Recognition of a pyridoxamine 5'-phosphate oxidase family protein by a minibinder

A largely polar surface poses a problem of exchange: its groups are already solvated, and a binder must compensate for the water it displaces. The site considered here, on a pyridoxamine 5'-phosphate oxidase family protein from a Chloroflexota bacterium, spread charged, amide and histidine side chains across helices, strands and loops, with nonpolar patches among them.

Target sequence: MNWLEFSAAAPELASFAAERLRDTGILILATNRADGWPRISPCEAYVVDGDLMLGMMWQSKKALDLQRDPRISLATPQAHHDAPFGDLKLYGRAIAIHDRPRKQALEDAQEAAINWRPTEPYHVFAVDIERAGFISFGKDRRMMRWSAASGLETLRHPDAGQETI

Starting minibinder, 87 residues: MIKIRTYKASEVNMGGEVLETAKARGKTTEEQLKYALIDVLSRFLTEQGIAADVFYDAKDDQIEVEAEEEVLTDEVIAKIDAFMESL

Computed backbone of the complex, before any changes:
């Protein structure tokens, strides 16, 4: 699914991700190295025209990973050991963007957000979202997963019965 | 100065690496073959260190390799042409 479709299918998860992107402008990516070791990289991310778009510096190692193997995991960043606001993970494929209007739409979003526009070649990917997982802790703790096949599911939280609400 | 080298999508062999790339993605429609071709070309440019963008122009059914004039020298264009012919 693109971002627009995901937002319609799992609005609670998409709202959480959109809030974190508004606050940080960043997702943490996991990509596959050629040797099979995982790579973790921060990446600027934007919701543009119904797509979750990733802009990457030309020949960056994460971009080379995705050109070889498009499988990607994405996590919302968090700064607290308890994840009091929750952790969202997205799983899917990075689709290279070669369409001029879509690439320009990302550039316009970057300029609007941070007063910067790339002047050199760079890589652009849109995320095809296949699965999602969410967990939060504390008073309003939740555990959820999503896929296109199952839809959004609320799961039994590992801390069920351990905390007073 | 921006320079553009163009290729007609209809003149590219879609039967080799491009077809195999599209098969690995699960679909071999005409549209999916063109997406696979663009990805194959983009990967080649990146691996060769050619600082160029690749676009698809649906109006003219053309693939466009766009870069600064200093990047798209006659030698670099010959390398890209040879790659496109090797597909």
């Amino acid at each position: 699914m693109n971002w627009l479709e995901f937002s319609a299918a799992a609005p609670e998860l998409a709202s959480f991700a959109a809030e974190r992107l508004r606050d940080t402008g960043i997702l943490i990516l996991a990509t596959n190295r050629a040797d099979g070791w995982p790579r973790i990289s921060p990446c600027e991310a934007y919701v543009v025209d119904g797509d979750l778009m990733l802009g990457m510096m030309w020949q960056s190692k994460k971009a080379l990973d995705l050109q070889r193997d498009p499988r990607i995991s994405l996590a919302t960043p968090q700064a607290h050991h308890d994840a009091p606001f929750g952790d969202l993970k997205l799983y899917g494929r990075a689709i290279a963007i070669h369409d001029r209007p879509r690439k320009q739409a990302l550039e316009d979003a970057q300029e609007a957000a941070i007063n910067w526009r790339p002047t050199e070649p760079y890589h652009v990917f849109a995320v095809d979202i296949e699965r999602a997982g969410f967990i939060s802790f504390g008073k309003d703790r939740r555990m959820m997963r999503w896929s296109a096949a199952s839809g959004l599911e609320t799961l039994r939280h590992p801390d069920a019965g351990q905390e007073t609400i | 100065m921006i320079k553009i080298r163009t290729y007609k999508a209809s003149e590219v062999n879609m039967g080799g690496e491009v077809l195999e790339t599209a098969k690995a993605r699960g679909k071999t429609t005409e549209e999916q073959l063109k997406y696979a071709l663009i990805d194959v070309l983009s990967r080649f440019l990146t691996e060769q260190g050619i600082a160029a963008d690749v676009f698809y122009d649906a109006k003219d059914d053309q693939i466009e390799v766009e870069a600064e004039e200093e990047v798209l020298t006659d030698e670099v264009i010959a390398k890209i042409d040879a790659f496109m012919e090797s597909l």

All structures and binding effects described here were computed, and none was tested by experiment.

In the starting model, the binder's second helix lay against target Q59, L64, Q67, H98 and H123, while its second and third strands met the stretch from target H98 to K103. Each round was compared with the parent sequence, meaning the best design up to that point.

1. With R43→T introduced in the second helix, the predicted affinity of the binder fell. The arginine had only grazed target Q67 and R68, yet the threonine variant could not be placed reliably on the target. A short, β-branched side chain may have cost both reach and helix stability.

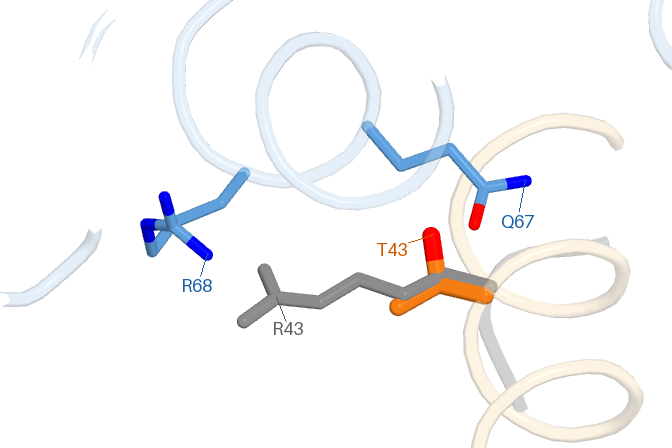
R43→T overlaid on the parent's pose near target Q67 and R68, with the old side chain gray, the new one orange and target residues blue. The close-ups each come from a single predicted structure, whose polar contacts are dashed; the text goes by what most predictions agree on, which may be fewer bonds.

2. Incorporating F55→E in the second strand was predicted to reduce affinity. The phenyl ring had rested against target H98, D99, R100 and K103, and without it the binding geometry became uncertain. Despite the positive charges nearby, a carboxylate apparently could not replace a broad nonpolar face.

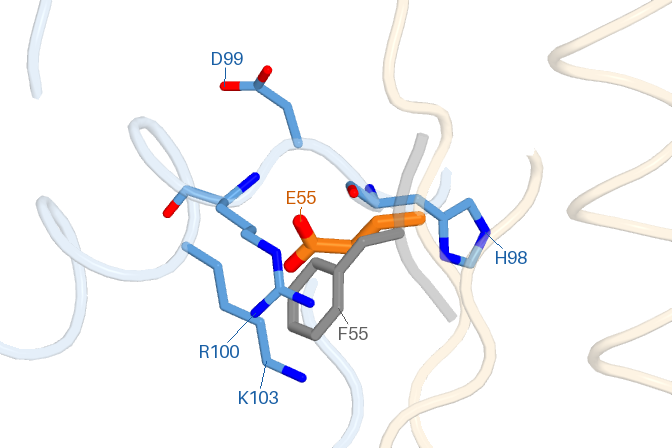
F55→E overlaid on the parent's pose, with target H98, D99, R100 and K103.

3. What S42→Q produced in the model was weaker binding. This serine of the second helix had made only glancing contact with target Q67 and H98. The glutamine variant had no well-defined placement, so crowding by the longer side chain was only a possible explanation.

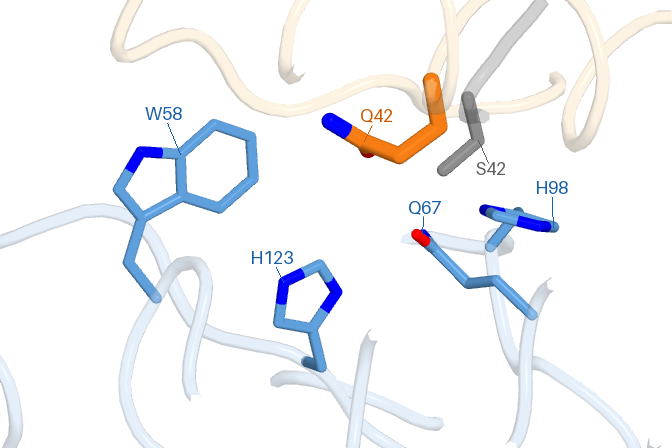
S42→Q with target W58, Q67, H98 and H123.

4. For S42→P, the predicted outcome was a loss of affinity. No dependable arrangement replaced the serine's light contact with target Q67 and H98. Proline lacks a backbone amide hydrogen and may have distorted the helix facing these residues.

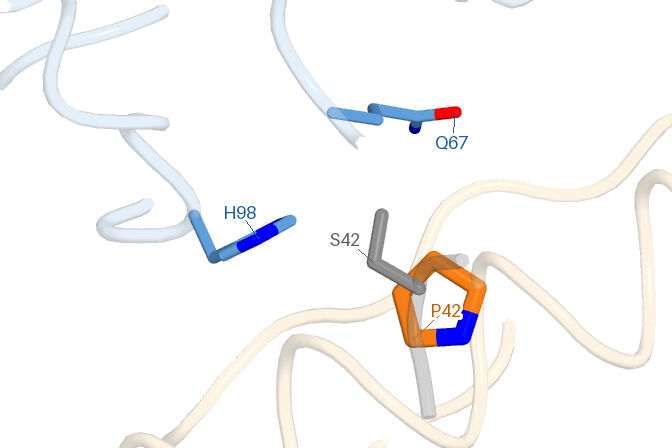
S42→P with target Q67 and H98.

5. With D53→L introduced in the second strand, the computed affinity dropped. The aspartate had formed a salt bridge with target K103 and lain against target P121. Leucine cannot pair with a charge, which plausibly explained the decline, although its own contacts were unresolved.

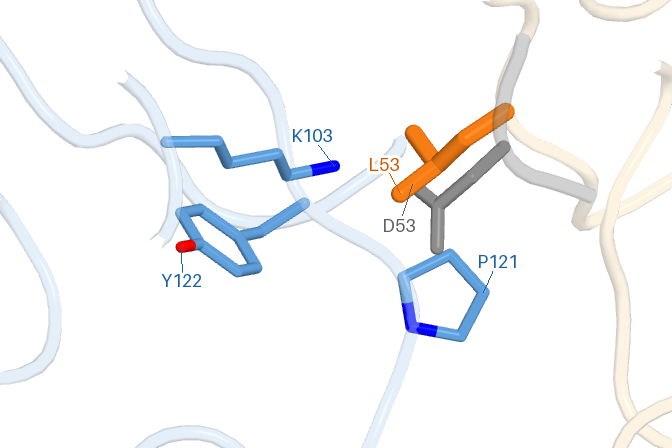
D53→L overlaid on the parent's pose, with target K103, P121 and Y122.

6. Incorporating E64→K in the third strand reduced the expected affinity. The glutamate had been salt-bridged to target R100, and the lysine variant found no convincing fit. Charge reversal probably turned attraction into repulsion. The starting design remained the parent sequence.

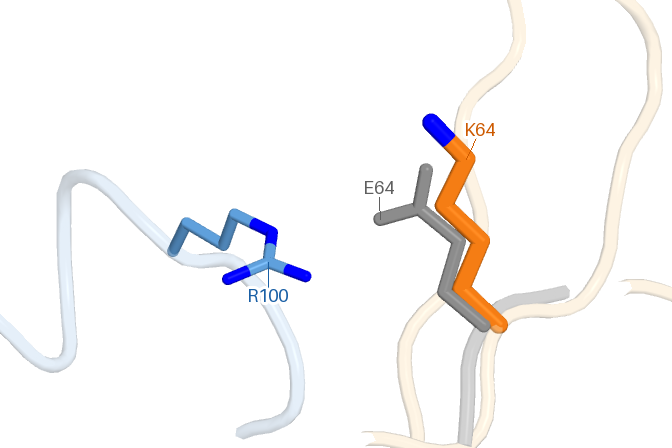
E64→K overlaid on the parent's pose, with target R100.

7. What E68→R produced was tighter predicted binding. On the binder's third strand, the glutamate had made no lasting contact with the target, whereas arginine formed a salt bridge with target E120. A long cationic side chain appeared to suit this acidic loop residue, and the mutation entered the parent sequence.

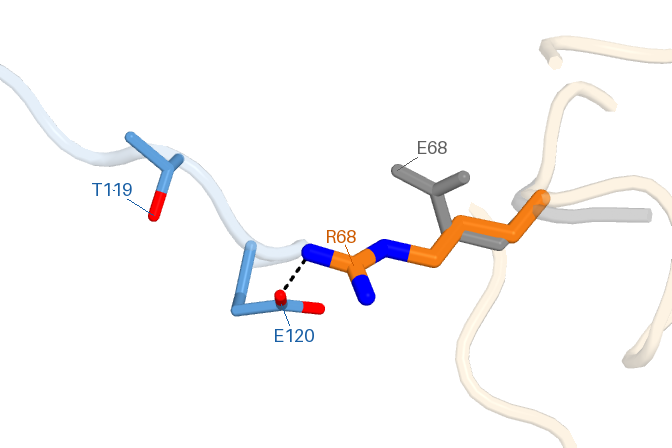
E68→R with target T119 and E120.

8. For T46→Q in the second helix, the prediction was a large loss of affinity. Threonine had made a backbone hydrogen bond to target Q59, hydrogen-bonded to target Q67, and nestled against target Q67 and H123. The variant's position was indeterminate. Glutamine can also form hydrogen bonds, but was perhaps too long for this niche.

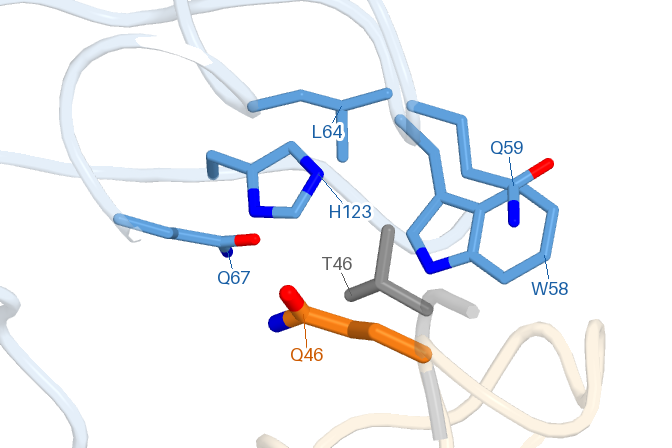
T46→Q with target W58, Q59, L64, Q67 and H123.

9. With F55→K and E66→M introduced together, the modelled affinity fell sharply. Binder F55 had leaned on target R100 and K103, while E66, on the third strand, had paired with the charge of R100. No trustworthy complex emerged. Adding a cation and removing an anion beside this basic patch could both have hurt, but their effects were not separated.

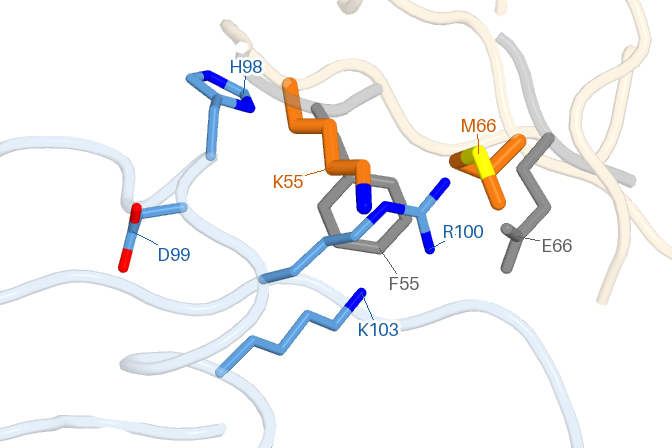
F55→K and E66→M overlaid on the parent's pose, with target H98, D99, R100 and K103.

10. Incorporating F55→I was predicted to reduce affinity greatly. The ring's packing against target R100 and K103 gave way to an uncertain binding mode. Hydrophobicity alone seemed insufficient, perhaps because a branched aliphatic group cannot cover those long side chains as a flat ring does.

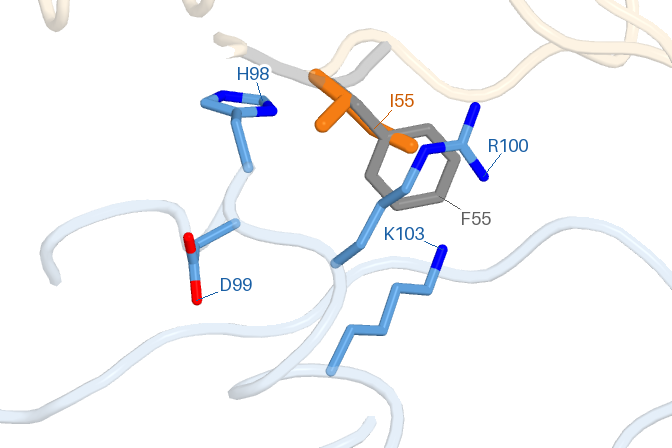
F55→I overlaid on the parent's pose, with target H98, D99, R100 and K103.

11. What T46→D produced was far weaker computed binding. Threonine's contacts with target Q59, Q67 and H123 had no reliable counterpart, since the variant could not be positioned with confidence. Aspartate is similar in size, but lacks the hydroxyl and methyl groups and is costly to desolvate.

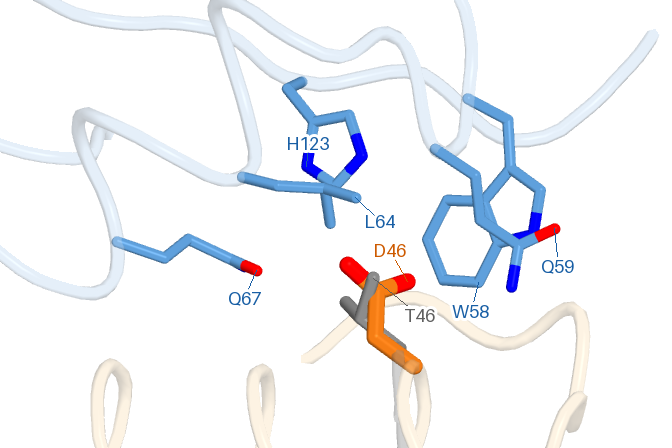
T46→D overlaid on the parent's pose, with target W58, Q59, L64, Q67 and H123.

12. For L45→A in the second helix, the expected result was lower affinity. Leucine had just brushed target W58, and alanine made no persistent contact. So marginal an interaction hardly explained the loss; leucine may also have supported the binder's own fold.

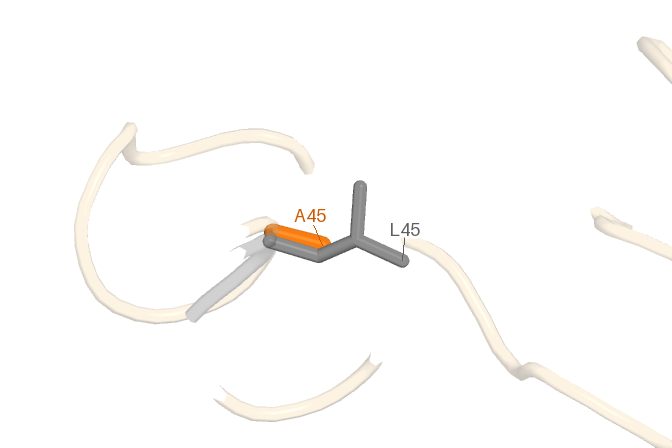
L45→A in the binder.

13. With S42→T and T46→L introduced in the second helix, predicted affinity dropped steeply. In the parent sequence, both residues had hydrogen-bonded to target Q67, and T46 had also engaged target Q59 and H123. The double variant's orientation was unresolved. Leucine offers no side-chain hydrogen bond and threonine adds a branch at position 42, but neither mutation was tested alone.

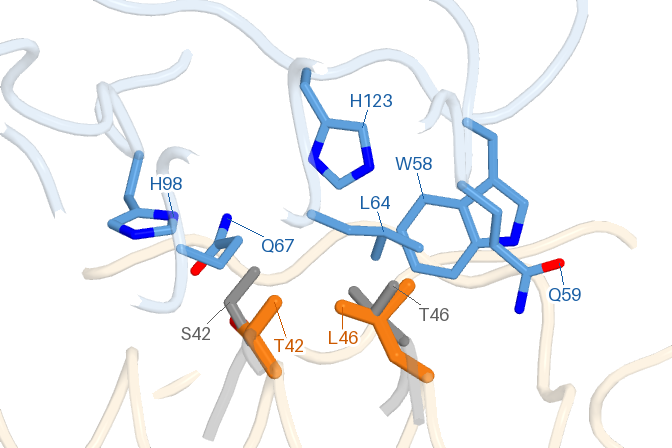
S42→T and T46→L with target W58, Q59, L64, Q67, H98 and H123.

14. Incorporating Y56→T in the second strand boosted the modelled affinity. Both residues made the same main-chain hydrogen bond with the backbone of target H98, so the contacts did not explain the gain. Threonine's preference for strands may have contributed. The mutation joined E68→R in the parent sequence.

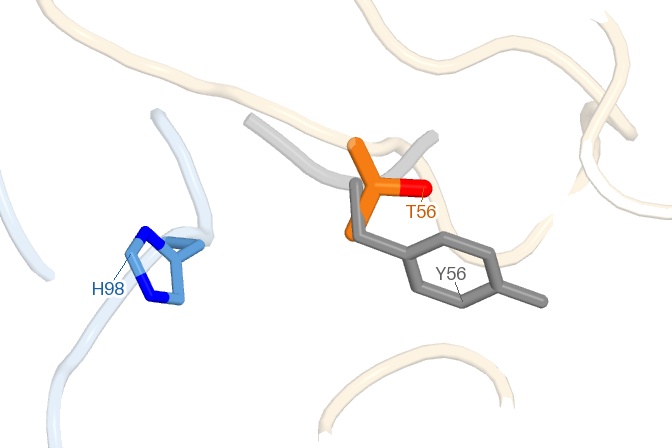
Y56→T with target H98.

15. What E85→K produced was essentially unaltered predicted binding. Neither side chain at this position in the third helix engaged the target steadily, which probably made its charge unimportant. Elsewhere, binder M1 lost its contact with target P121 at no evident cost. The mutation was not carried forward.

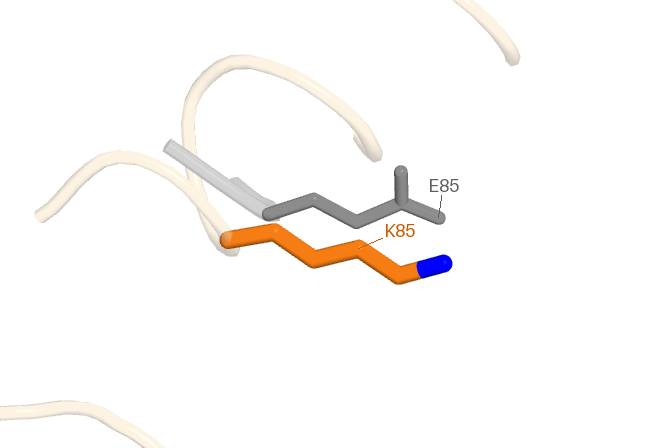
E85→K in the binder.

16. For M1→Y at the binder's amino terminus, the computed outcome was a loss of affinity. Methionine had lain against target P121; tyrosine instead touched target E120 and hydrogen-bonded to the backbone of target T119. Binder A51 gained contact with P121, but binder T46 lost its packing against target Q67. The new contacts may have come at the expense of fit along the helix.

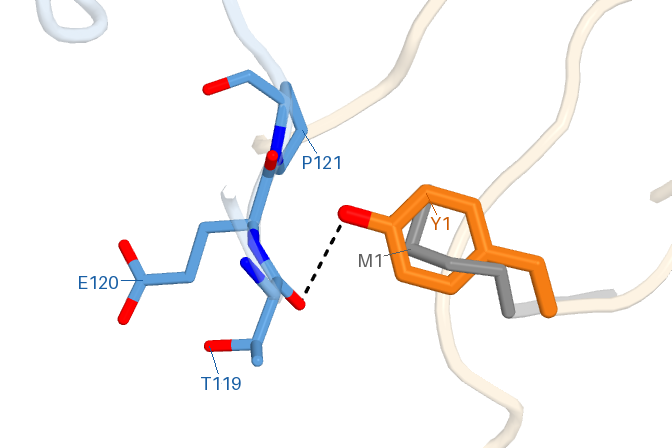
M1→Y with target T119, E120 and P121.

17. With T46→D introduced again, now in the parent sequence carrying T56, the expected affinity fell sharply. Aspartate kept the packing against target W58, Q59 and L64 and the backbone hydrogen bond to Q59. It exchanged packing against target H123 for a hydrogen bond, and lost both packing and hydrogen bonding to target Q67. The new bond apparently could not repay those losses and the desolvation of a charge.

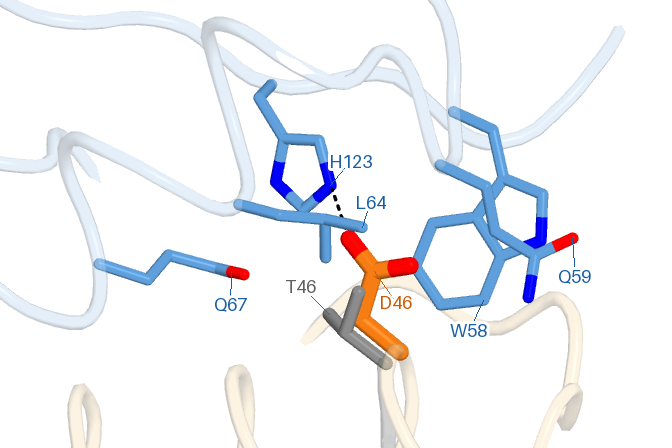
T46→D with target W58, Q59, L64, Q67 and H123.

18. Incorporating I38→A and T56→F together was predicted to boost affinity greatly. In the second helix, alanine still touched target H98, and in the second strand, phenylalanine preserved the bond to that residue's backbone. The contacts changed elsewhere. In the binder's first helix, A24 now met target P70 and made a backbone hydrogen bond to target R93, while R25 settled against target I95. Binder M1 lost contact with target P121, as did binder T46 with target L64. A smaller side chain paired with a larger one may have repacked the binder and brought its first helix closer, although neither mutation could be credited alone. Both were retained.

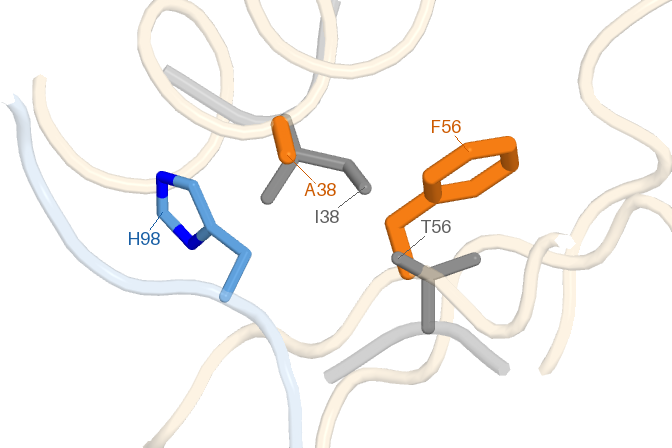
I38→A and T56→F with target H98.

The best design was that of round 18. It differed from the start by I38→A, Y56→F and E68→R, with far stronger predicted binding and a confidently modelled interface.

Final sequence: MIKIRTYKASEVNMGGEVLETAKARGKTTEEQLKYALADVLSRFLTEQGIAADVFFDAKDDQIEVEAREEVLTDEVIAKIDAFMESL

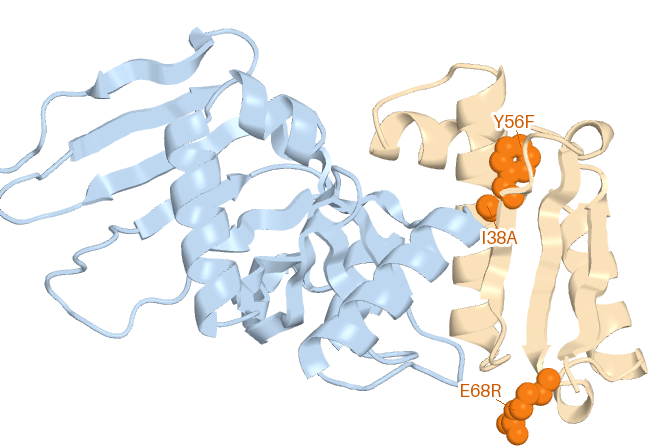
The whole final complex, with the target pale blue, the binder pale orange and the side chains that differ from the start as orange spheres.

For this target, the predictions favored small hydroxyl-bearing side chains where the binder's second helix met target Q67. T46 combined hydrogen bonding with close packing, and every variant that replaced it fared far worse. S42 was preferred to glutamine or proline, and shortening nearby R43 or L45 was also unfavorable.

Along the strands, the predictions favored an aromatic ring at binder position 55 amid complementary charges: D53 facing target K103, E64 and E66 facing target R100, and R68 facing target E120. The changes to avoid were charged or aliphatic replacements for the ring, and removal or reversal of the paired acidic charges.

Around target H98, the best model used binder Y35, A38 and D39, together with the backbone of V54 and F56. Position 56 bonded through its main chain whichever residue it held. The predictions favored phenylalanine there in combination with alanine at 38, a pairing that extended the modelled interface to target P70, R93 and I95.